Scientist: The target is the magnesium transporter MgtE N-terminal domain-containing protein from Brachyspira, possibly just one domain of it: MLKELLLPEIEDLIEQNQWEDISEILSLWQEAETADLITSIKKNEDKINIFKTLPKEYSIKVFPELVSIDQEHIIESMTDDEKKRIT

The starting antibody Fv, numbered sequentially along each chain, is: VH: QVQLVQSGAEVKETGESLNISCKVSGNNSTISSISWVRQMPGNGLEWMGRIYPKRSDTNYRPSFQGHVTISADKSTSTAYLQWRSLKASDTAMYYCARLQLYRNEDVGFVLIFDIWGQGTMVTVSS VL: EIVMTQSPLTLPVTPGAPASISCRSSQSLLYGNGISFLDWYLQKPGQSPQLLIYLASNRASGVPDRFSGSGSGTDFTLKISRVEAEDVGVYYCMQTLSGIDFGQGTRLEIK

Modelled complex:
Amino acid sequence: MLKELLLPEIEDLIEQNQWEDISEILSLWQEAETADLITSIKKNEDKINIFKTLPKEYSIKVFPELVSIDQEHIIESMTDDEKKRIT
Amino acid sequence: QVQLVQSGAEVKETGESLNISCKVSGNNSTISSISWVRQMPGNGLEWMGRIYPKRSDTNYRPSFQGHVTISADKSTSTAYLQWRSLKASDTAMYYCARLQLYRNEDVGFVLIFDIWGQGTMVTVSS
Amino acid sequence: EIVMTQSPLTLPVTPGAPASISCRSSQSLLYGNGISFLDWYLQKPGQSPQLLIYLASNRASGVPDRFSGSGSGTDFTLKISRVEAEDVGVYYCMQTLSGIDFGQGTRLEIK
Repeated sequence: MLKELLLPEIEDLIEQNQWEDISEILSLWQEAETADLITSIKKNEDKINIFKTLPKEYSIKVFPELVSIDQEHIIESMTDDEKKRIT
Repeated sequence: QVQLVQSGAEVKETGESLNISCKVSGNNSTISSISWVRQMPGNGLEWMGRIYPKRSDTNYRPSFQGHVTISADKSTSTAYLQWRSLKASDTAMYYCARLQLYRNEDVGFVLIFDIWGQGTMVTVSS
Repeated sequence: EIVMTQSPLTLPVTPGAPASISCRSSQSLLYGNGISFLDWYLQKPGQSPQLLIYLASNRASGVPDRFSGSGSGTDFTLKISRVEAEDVGVYYCMQTLSGIDFGQGTRLEIK
């Protein structure tokens, strides 16, 4: 899968704090594949940073594809205005 | 300028082990992965697998998993393709190639093999 | 694994004539916004492969404009408007959407 080949590249971009580059890579993926990548990330902080950097319309479609625990962590990181955007 | 330099040709017998190398030379600041590609005599190209040296992350084509080992040594910028026990069907040309992530304004990114090694001919006799 | 099927497998061409090589994939190579993850490589005699076309239709740096790629989804074509002696070799299509798979190759020959 494209995801498997890119995972170490994305991990390096995380280490370099290059969130916009990650967003550019992921925003053309099917939403379920992006959700699956987010599942594969170890640190909750990194999952949150990736999700928050995704394009607005795309992130709304990705959110329902996330596993429940990741949804919870991401929601906990959000302001009331950010939460409205997802619902 | 980045180059991939492979170890020399090998003539082996069935059952022997083998380790061939692919050294990355030049300035190597770009993050990339190294793949191995087999070309059996008179046949086309076949991707075997790749390693991402910085993370030691390895992926194999399923038909090669368990038959070869792909590894790397970051300190020497060298990737390896290894057999524990060669078969006659391992006779082939083996290329290493860099699978490079490039940014593209229209699609965001592309993955291409931008640099290839010169090839290592492996001949296995029974 | 995506099966990549090229035709013809051998293509004899008179110098200066056009050439056309077909590549078909067993499943769609479309990614998001209509971009297909198909590339073309040339392996000249005695050489390592080199990139010609990426993402179906984009020429790599230094590739002459007589080379063009087209197609989408499962059907792709590489065209050479006027074949030159230096174009001899084996042409491979390759997909990167789901793993990495090459076509079986098309040997272009001067007749």

Colleague: All structures and binding effects here are computed, not measured in a laboratory.

Scientist: What does heavy-chain p.Leu101Gly + p.Arg103Tyr + light-chain p.Tyr31Leu do?

Colleague: It is predicted to bind much worse, with no reliable placement on the target. In CDR-H3, Leu101 originally rests against target Glu9 and Arg103 forms a salt bridge with target Asp21, while CDR-L1 Tyr31 covers target Leu2, Leu28 and Trp29. Losing bulk and charge together may weaken several footholds.

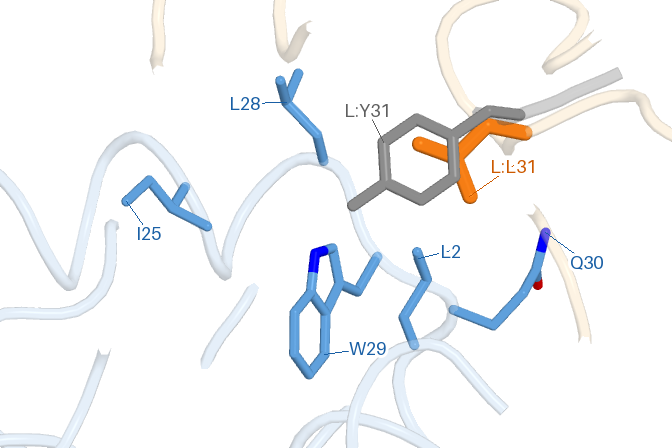
Light-chain p.Tyr31Leu near target Leu2, Leu28 and Trp29, with the old side chain gray, the new orange and target residues blue. Dashes in these pictures mark polar contacts in a single prediction; only those that persist from model to model count as bonds in the text.

Scientist: And heavy-chain p.Arg55Asp + p.Leu99Phe + p.Val107Phe?

Colleague: The modelled interaction gets far weaker, again without a dependable pose. Arg55 in CDR-H2 pairs with target Asp12 and Glu15, which would probably repel aspartate. The two CDR-H3 positions have little target contact, though phenylalanines could crowd their loop.

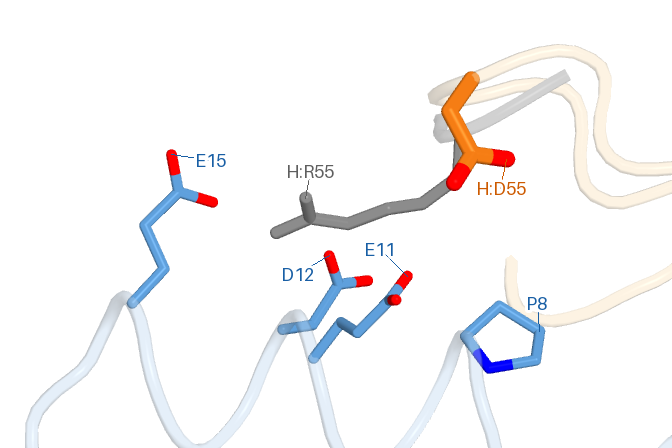
Heavy-chain p.Arg55Asp overlaid on the earlier pose, near target Asp12 and Glu15.

Scientist: What about heavy-chain p.Asp57Val + p.Gln100Leu?

Colleague: This variant is predicted to bind better and becomes the working design. In CDR-H2, valine keeps Asp57's contact with target Pro8 but removes a negative charge near target Glu11, plausibly relieving repulsion. Position 100 in CDR-H3 makes no lasting contact either way, so its share is unclear.

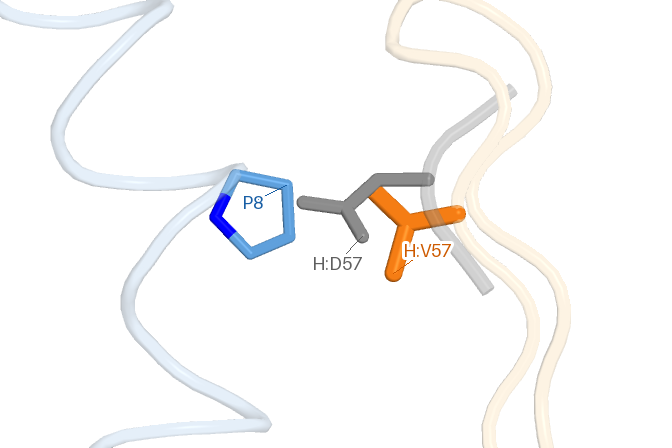
Heavy-chain p.Asp57Val beside target Pro8.

Scientist: What comes of heavy-chain p.Lys54Arg + p.Phe109Tyr?

Colleague: The modelled interaction gets stronger, so both are carried forward. Arg54 in CDR-H2 preserves lysine's salt bridges to target Asp12 and Glu15. In CDR-H3, Phe109 lies against target Leu6, Ile25 and Leu28; tyrosine instead meets Asp21, Glu24 and Ile25, hydrogen-bonding to Asp21. Its hydroxyl may suit this boundary between oily and acidic surface. Heavy-chain Ile31 and Arg50 also gain contacts with target Glu9.

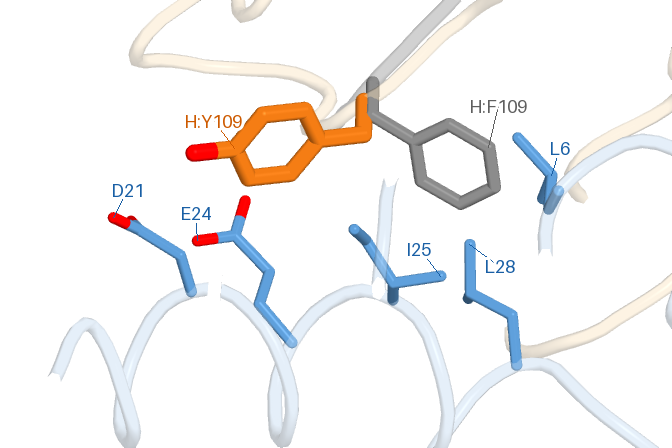
Heavy-chain p.Phe109Tyr among target Leu6, Asp21, Glu24, Ile25 and Leu28.

Scientist: How about heavy-chain p.Arg103Tyr + light-chain p.Leu97Asp + p.Ser98Asn?

Colleague: Predicted binding is about the same, and the working design stays. Tyr103 gives up arginine's salt bridge, by now with target Glu24. In CDR-L3, two marginal contacts grow: Asp97 forms a salt bridge with target Lys3, and Asn98 meets target Met1. Gains and losses may cancel.

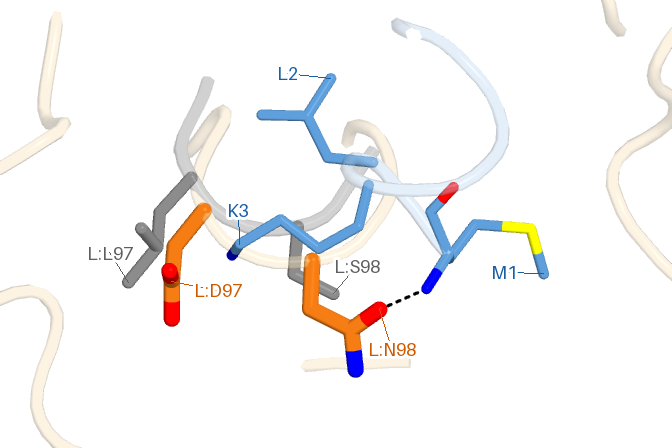
Light-chain p.Leu97Asp + p.Ser98Asn near target Met1, Leu2 and Lys3.

Scientist: And heavy-chain p.Leu101Thr + p.Tyr109Trp + light-chain p.Asn33Gly?

Colleague: That is predicted to bind much worse. Thr101 adds a hydrogen bond to target Glu9, but Trp109 retains only target Ile25, losing the Asp21 bond, and heavy-chain Arg50 loses its Glu9 salt bridge. Those losses may dominate, since Asn33 in CDR-L1 only grazes target Leu28 to begin with.

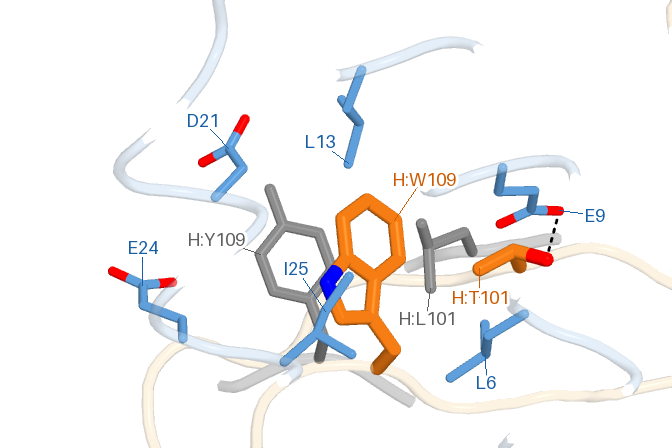
Heavy-chain p.Tyr109Trp + p.Leu101Thr near target Glu9, Asp21 and Ile25.

Scientist: What happens with heavy-chain p.Arg55Leu + p.Ser56Asn + light-chain p.Asn33Gly?

Colleague: The modelled interaction gets stronger, making this the working design. Leu55 surrenders arginine's salt bridges yet still lies against target Pro8, Glu11 and Asp12, so covering that surface may matter more than pairing charges. Asn56 and Gly33 have little or no target contact, but could reshape their loops; light-chain Tyr31 gains a hydrogen bond to target Gln30's backbone.

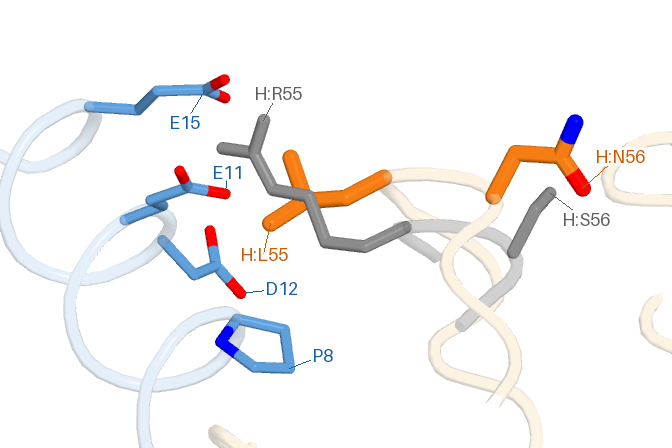
Heavy-chain p.Arg55Leu + p.Ser56Asn near target Pro8, Glu11, Asp12 and Glu15.

Scientist: And heavy-chain p.Leu55Asn + light-chain p.Gly32Val + p.Thr96Gly?

Colleague: Predicted binding is far worse. Asn55 trades leucine's broad contact for a hydrogen bond to target Glu11, while Val32 in CDR-L1 reaches target Leu28 and Gln30. Light-chain Leu97 loses its backbone hydrogen bond to target Leu2, perhaps because neighboring Gly96 loosens CDR-L3.

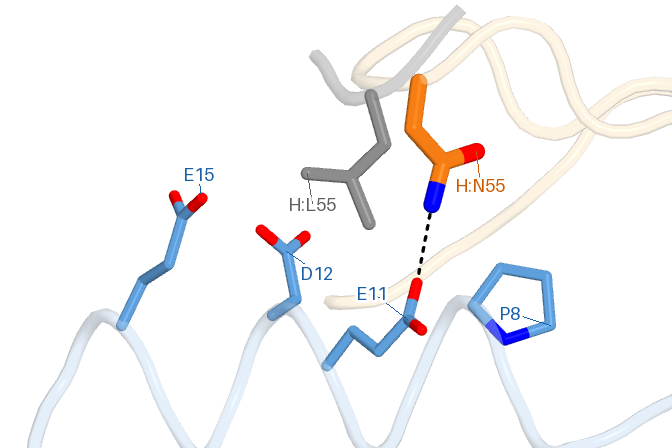
Heavy-chain p.Leu55Asn near target Pro8, Glu11 and Asp12.

Scientist: What does heavy-chain p.Leu101Phe + p.Gly108Ile give?

Colleague: A weaker modelled interaction. Phe101 extends beyond target Glu9 to Leu6 and Ile25, and Ile108 meets target Glu24, Ile25 and Leu28, where glycine hardly reaches. However, heavy-chain Leu55, Tyr109 and Leu111 each lose a contact, suggesting that extra CDR-H3 bulk disturbs the fit.

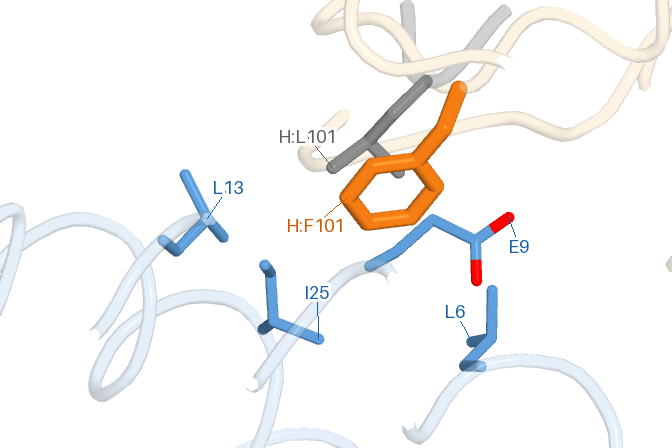
Heavy-chain p.Leu101Phe near target Leu6, Glu9 and Ile25.

Scientist: How does heavy-chain p.Leu55Phe + light-chain p.Ile100Val fare?

Colleague: It is predicted to bind worse. Phe55 adds contact with target Glu15, but the shorter Val100 in CDR-L3 nearly lets go of target Leu5. Heavy-chain Ile31 also leaves target Glu9, Asp12 and Leu13. Either size change could be responsible.

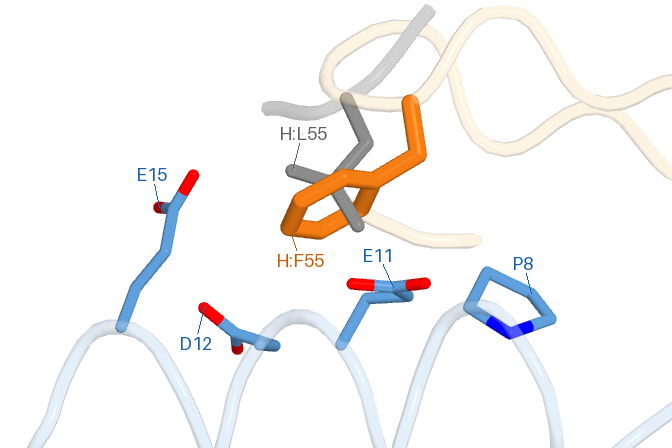
Heavy-chain p.Leu55Phe beside target Pro8, Glu11, Asp12 and Glu15.

Scientist: And heavy-chain p.Leu55Val + light-chain p.Thr96Asp?

Colleague: The modelled interaction gets much weaker. Valine no longer reaches target Pro8, and Asp96 puts a charge near the hydrophobic target Leu5. The backbone bond from light-chain Leu97 to target Leu2 disappears again, hinting that Thr96 supports its loop despite scant direct contact.

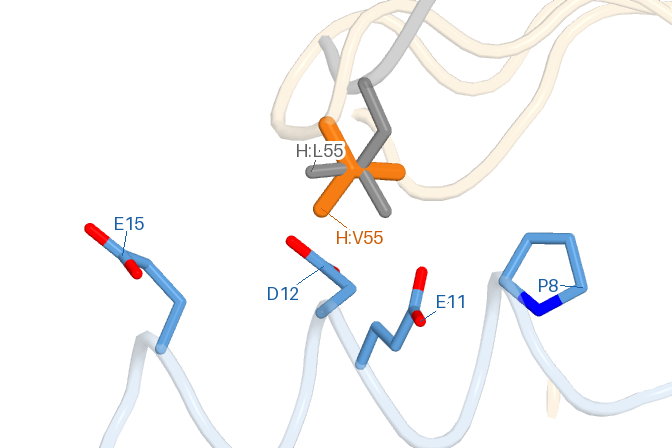
Heavy-chain p.Leu55Val near target Pro8, Glu11 and Asp12.

Scientist: What about heavy-chain p.Arg54Leu + light-chain p.Gly33Ser?

Colleague: Predicted binding is much worse, and the antibody docks differently. Leucine cannot replace Arg54's salt bridge with target Asp12 and ends up against target Met78, while Ser33 has no lasting contact. The charge at 54 may help hold the original orientation.

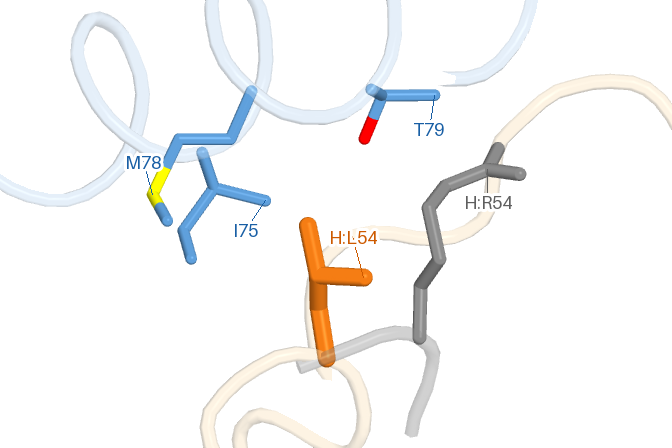
Heavy-chain p.Arg54Leu near target Ile75, Met78 and Thr79, with the old binder overlaid on the new pose.

Scientist: And heavy-chain p.Tyr52Pro + p.Leu101Tyr?

Colleague: This variant is predicted to bind far worse, and its position on the target is uncertain. Tyr52 in CDR-H2 spans target Pro8, Glu9 and Asp12, hydrogen-bonding to Asp12. Proline lacks that reach and could distort the loop, while Tyr101 may crowd leucine's place beside target Glu9.

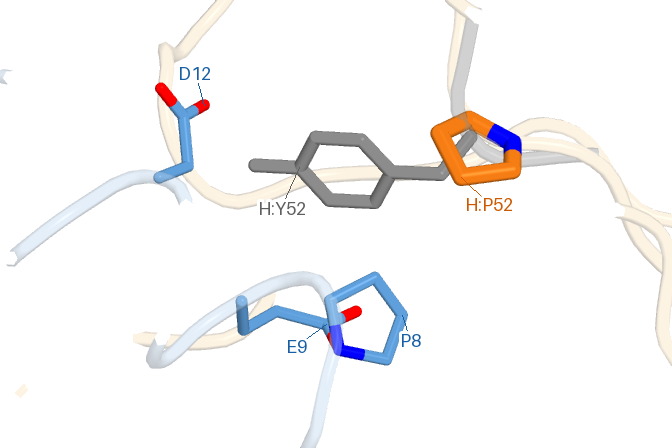
Heavy-chain p.Tyr52Pro overlaid on the earlier pose, near target Pro8, Glu9 and Asp12.

Scientist: What follows from heavy-chain p.Glu105Pro + light-chain p.Ile35Arg + p.Phe37Tyr?

Colleague: It is predicted to bind better, and all three enter the working design. In CDR-L1, Arg35 lies against target Leu28, which isoleucine only brushes, and Tyr37 keeps phenylalanine's contact with target Leu2. Light-chain Leu97 settles against target Met1 and Leu2. Pro105 makes no lasting contact but might stiffen CDR-H3. These substitutions also raise the net charge, which could suit an acidic target.

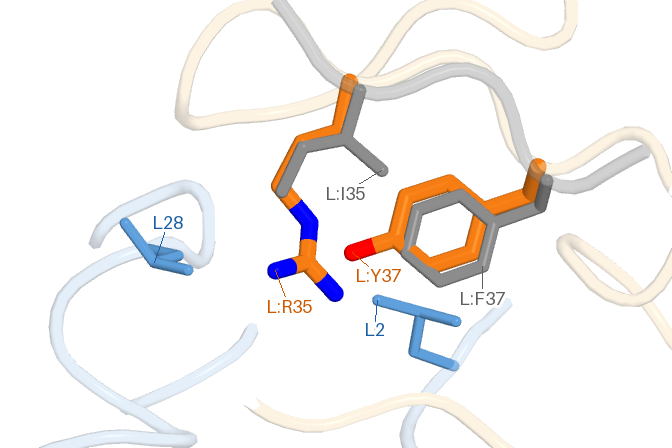
Light-chain p.Phe37Tyr + p.Ile35Arg beside target Leu2 and Leu28.

Scientist: And heavy-chain p.Tyr109Asp + light-chain p.Tyr37Ser + p.Leu97Ile?

Colleague: The modelled interaction gets far weaker, with no trustworthy pose. Aspartate would face target Asp21 and Glu24 with like charge, serine removes a ring from target Leu2, and isoleucine changes the shape beside target Met1 and Leu2. Any of these could contribute.

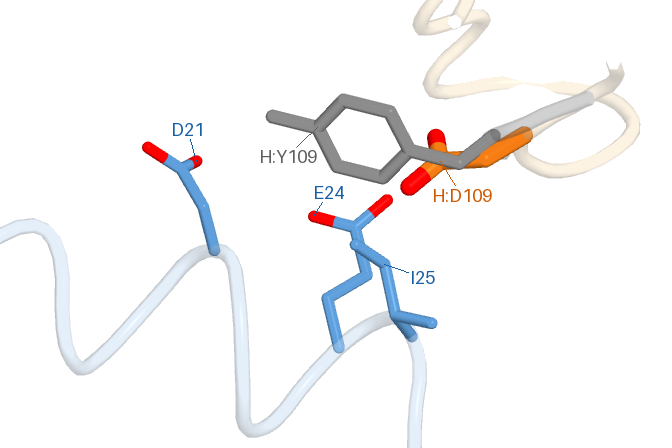
Heavy-chain p.Tyr109Asp overlaid on the earlier pose, near target Asp21, Glu24 and Ile25.

Scientist: How about heavy-chain p.Ile31Lys + p.Leu55Arg?

Colleague: That is predicted to bind worse. Arg55 recovers its salt bridges to target Asp12 and Glu15, but Lys31 in CDR-H1 loses isoleucine's contacts with target Glu9, Asp12 and Leu13. Positive charge apparently does not make up for close packing here.

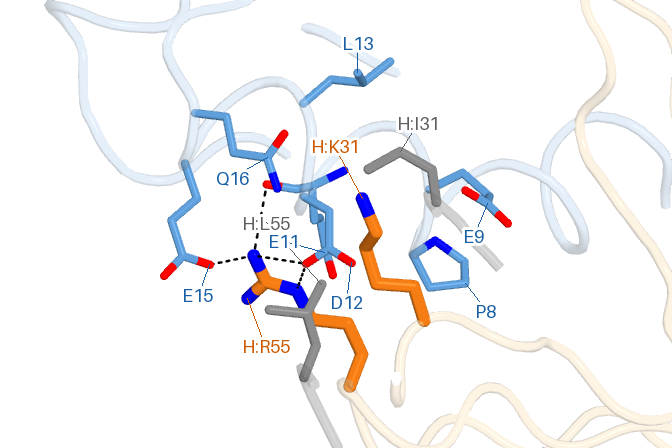
Heavy-chain p.Leu55Arg + p.Ile31Lys near target Glu9, Asp12, Leu13 and Glu15.

Scientist: And heavy-chain p.Val57Asn + light-chain p.Gly32Met?

Colleague: Predicted binding becomes much worse. Asn57 still touches target Pro8, and Met32 reaches target Leu28, Trp29 and Gln30, far more than glycine does. Yet heavy-chain Ile31 and Arg50 lose their hold on target Glu9. Bulk at light-chain 32 may shift the antibody, though the contacts do not settle the cause.

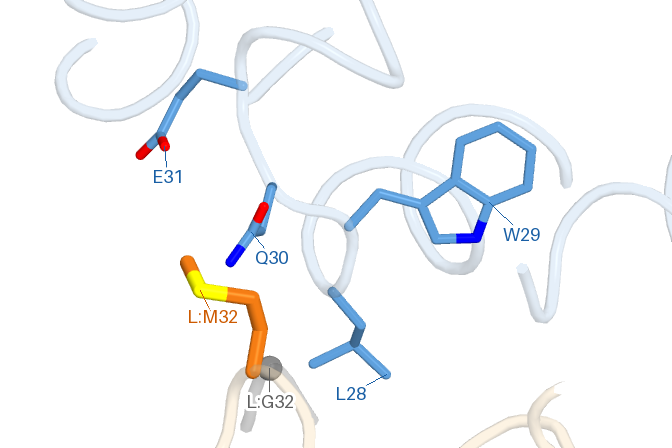
Light-chain p.Gly32Met near target Leu28, Trp29 and Gln30.

Scientist: What does heavy-chain p.Ile31Val + p.Ser33Thr + p.Tyr52Arg do?

Colleague: The modelled interaction gets weaker. Thr33 in CDR-H1 gains a hydrogen bond to target Glu9, and Arg52 replaces tyrosine's ring with salt bridges to target Glu9 and Asp12. But Val31 loses isoleucine's contacts and heavy-chain Arg50 loses its Glu9 bridge, so the arginines may be competing.

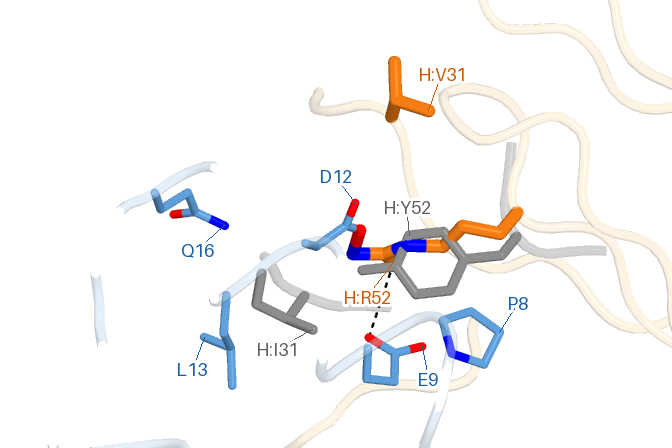
Heavy-chain p.Tyr52Arg + p.Ile31Val near target Pro8, Glu9, Asp12 and Leu13.

Scientist: Which design is best overall?

Colleague: The one carrying heavy-chain p.Lys54Arg + p.Arg55Leu + p.Ser56Asn + p.Asp57Val + p.Gln100Leu + p.Glu105Pro + p.Phe109Tyr + light-chain p.Asn33Gly + p.Ile35Arg + p.Phe37Tyr. It is predicted to bind far better than the start, with a confidently modelled interface.

Its sequence is: VH: QVQLVQSGAEVKETGESLNISCKVSGNNSTISSISWVRQMPGNGLEWMGRIYPRLNVTNYRPSFQGHVTISADKSTSTAYLQWRSLKASDTAMYYCARLLLYRNPDVGYVLIFDIWGQGTMVTVSS VL: EIVMTQSPLTLPVTPGAPASISCRSSQSLLYGGGRSYLDWYLQKPGQSPQLLIYLASNRASGVPDRFSGSGSGTDFTLKISRVEAEDVGVYYCMQTLSGIDFGQGTRLEIK

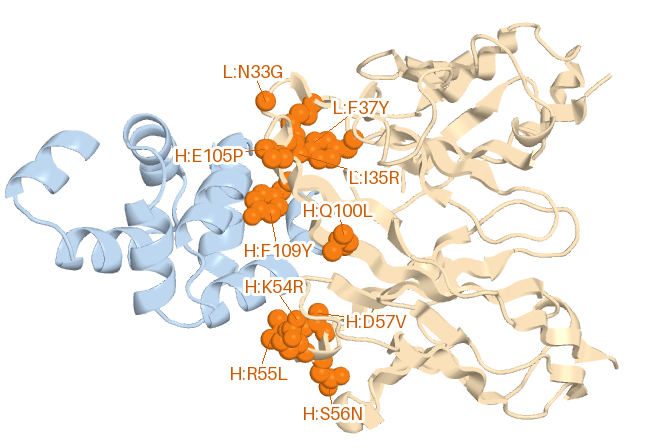
The final complex, with the target pale blue, the binder pale orange and side chains differing from the start as orange spheres.

Scientist: So what does this target want from a binder?

Colleague: Substitutions come in groups, so individual preferences are inferred. Along the target's acidic helix, the predictions favor heavy-chain Arg50 and Arg54 pairing with Glu9 and Asp12, surrounded by close packing from heavy-chain Ile31, Tyr52, Leu55, Val57 and Leu101. Near target Asp21, Glu24 and Ile25, they favor a hydrogen-bonding ring and a positive charge, heavy-chain Tyr109 and Arg103.

For the target's hydrophobic Met1, Leu2, Leu5 and Leu6, they favor aromatic and aliphatic cover from light-chain Tyr31, Tyr37, Leu97 and Ile100 and heavy-chain Trp47 and Leu111, with light-chain Arg35 against target Leu28. They disfavor acidic side chains facing the target's acids, extra bulk at heavy-chain 101 and 108 or light-chain 32, replacing light-chain Thr96, and new contacts that displace established ones.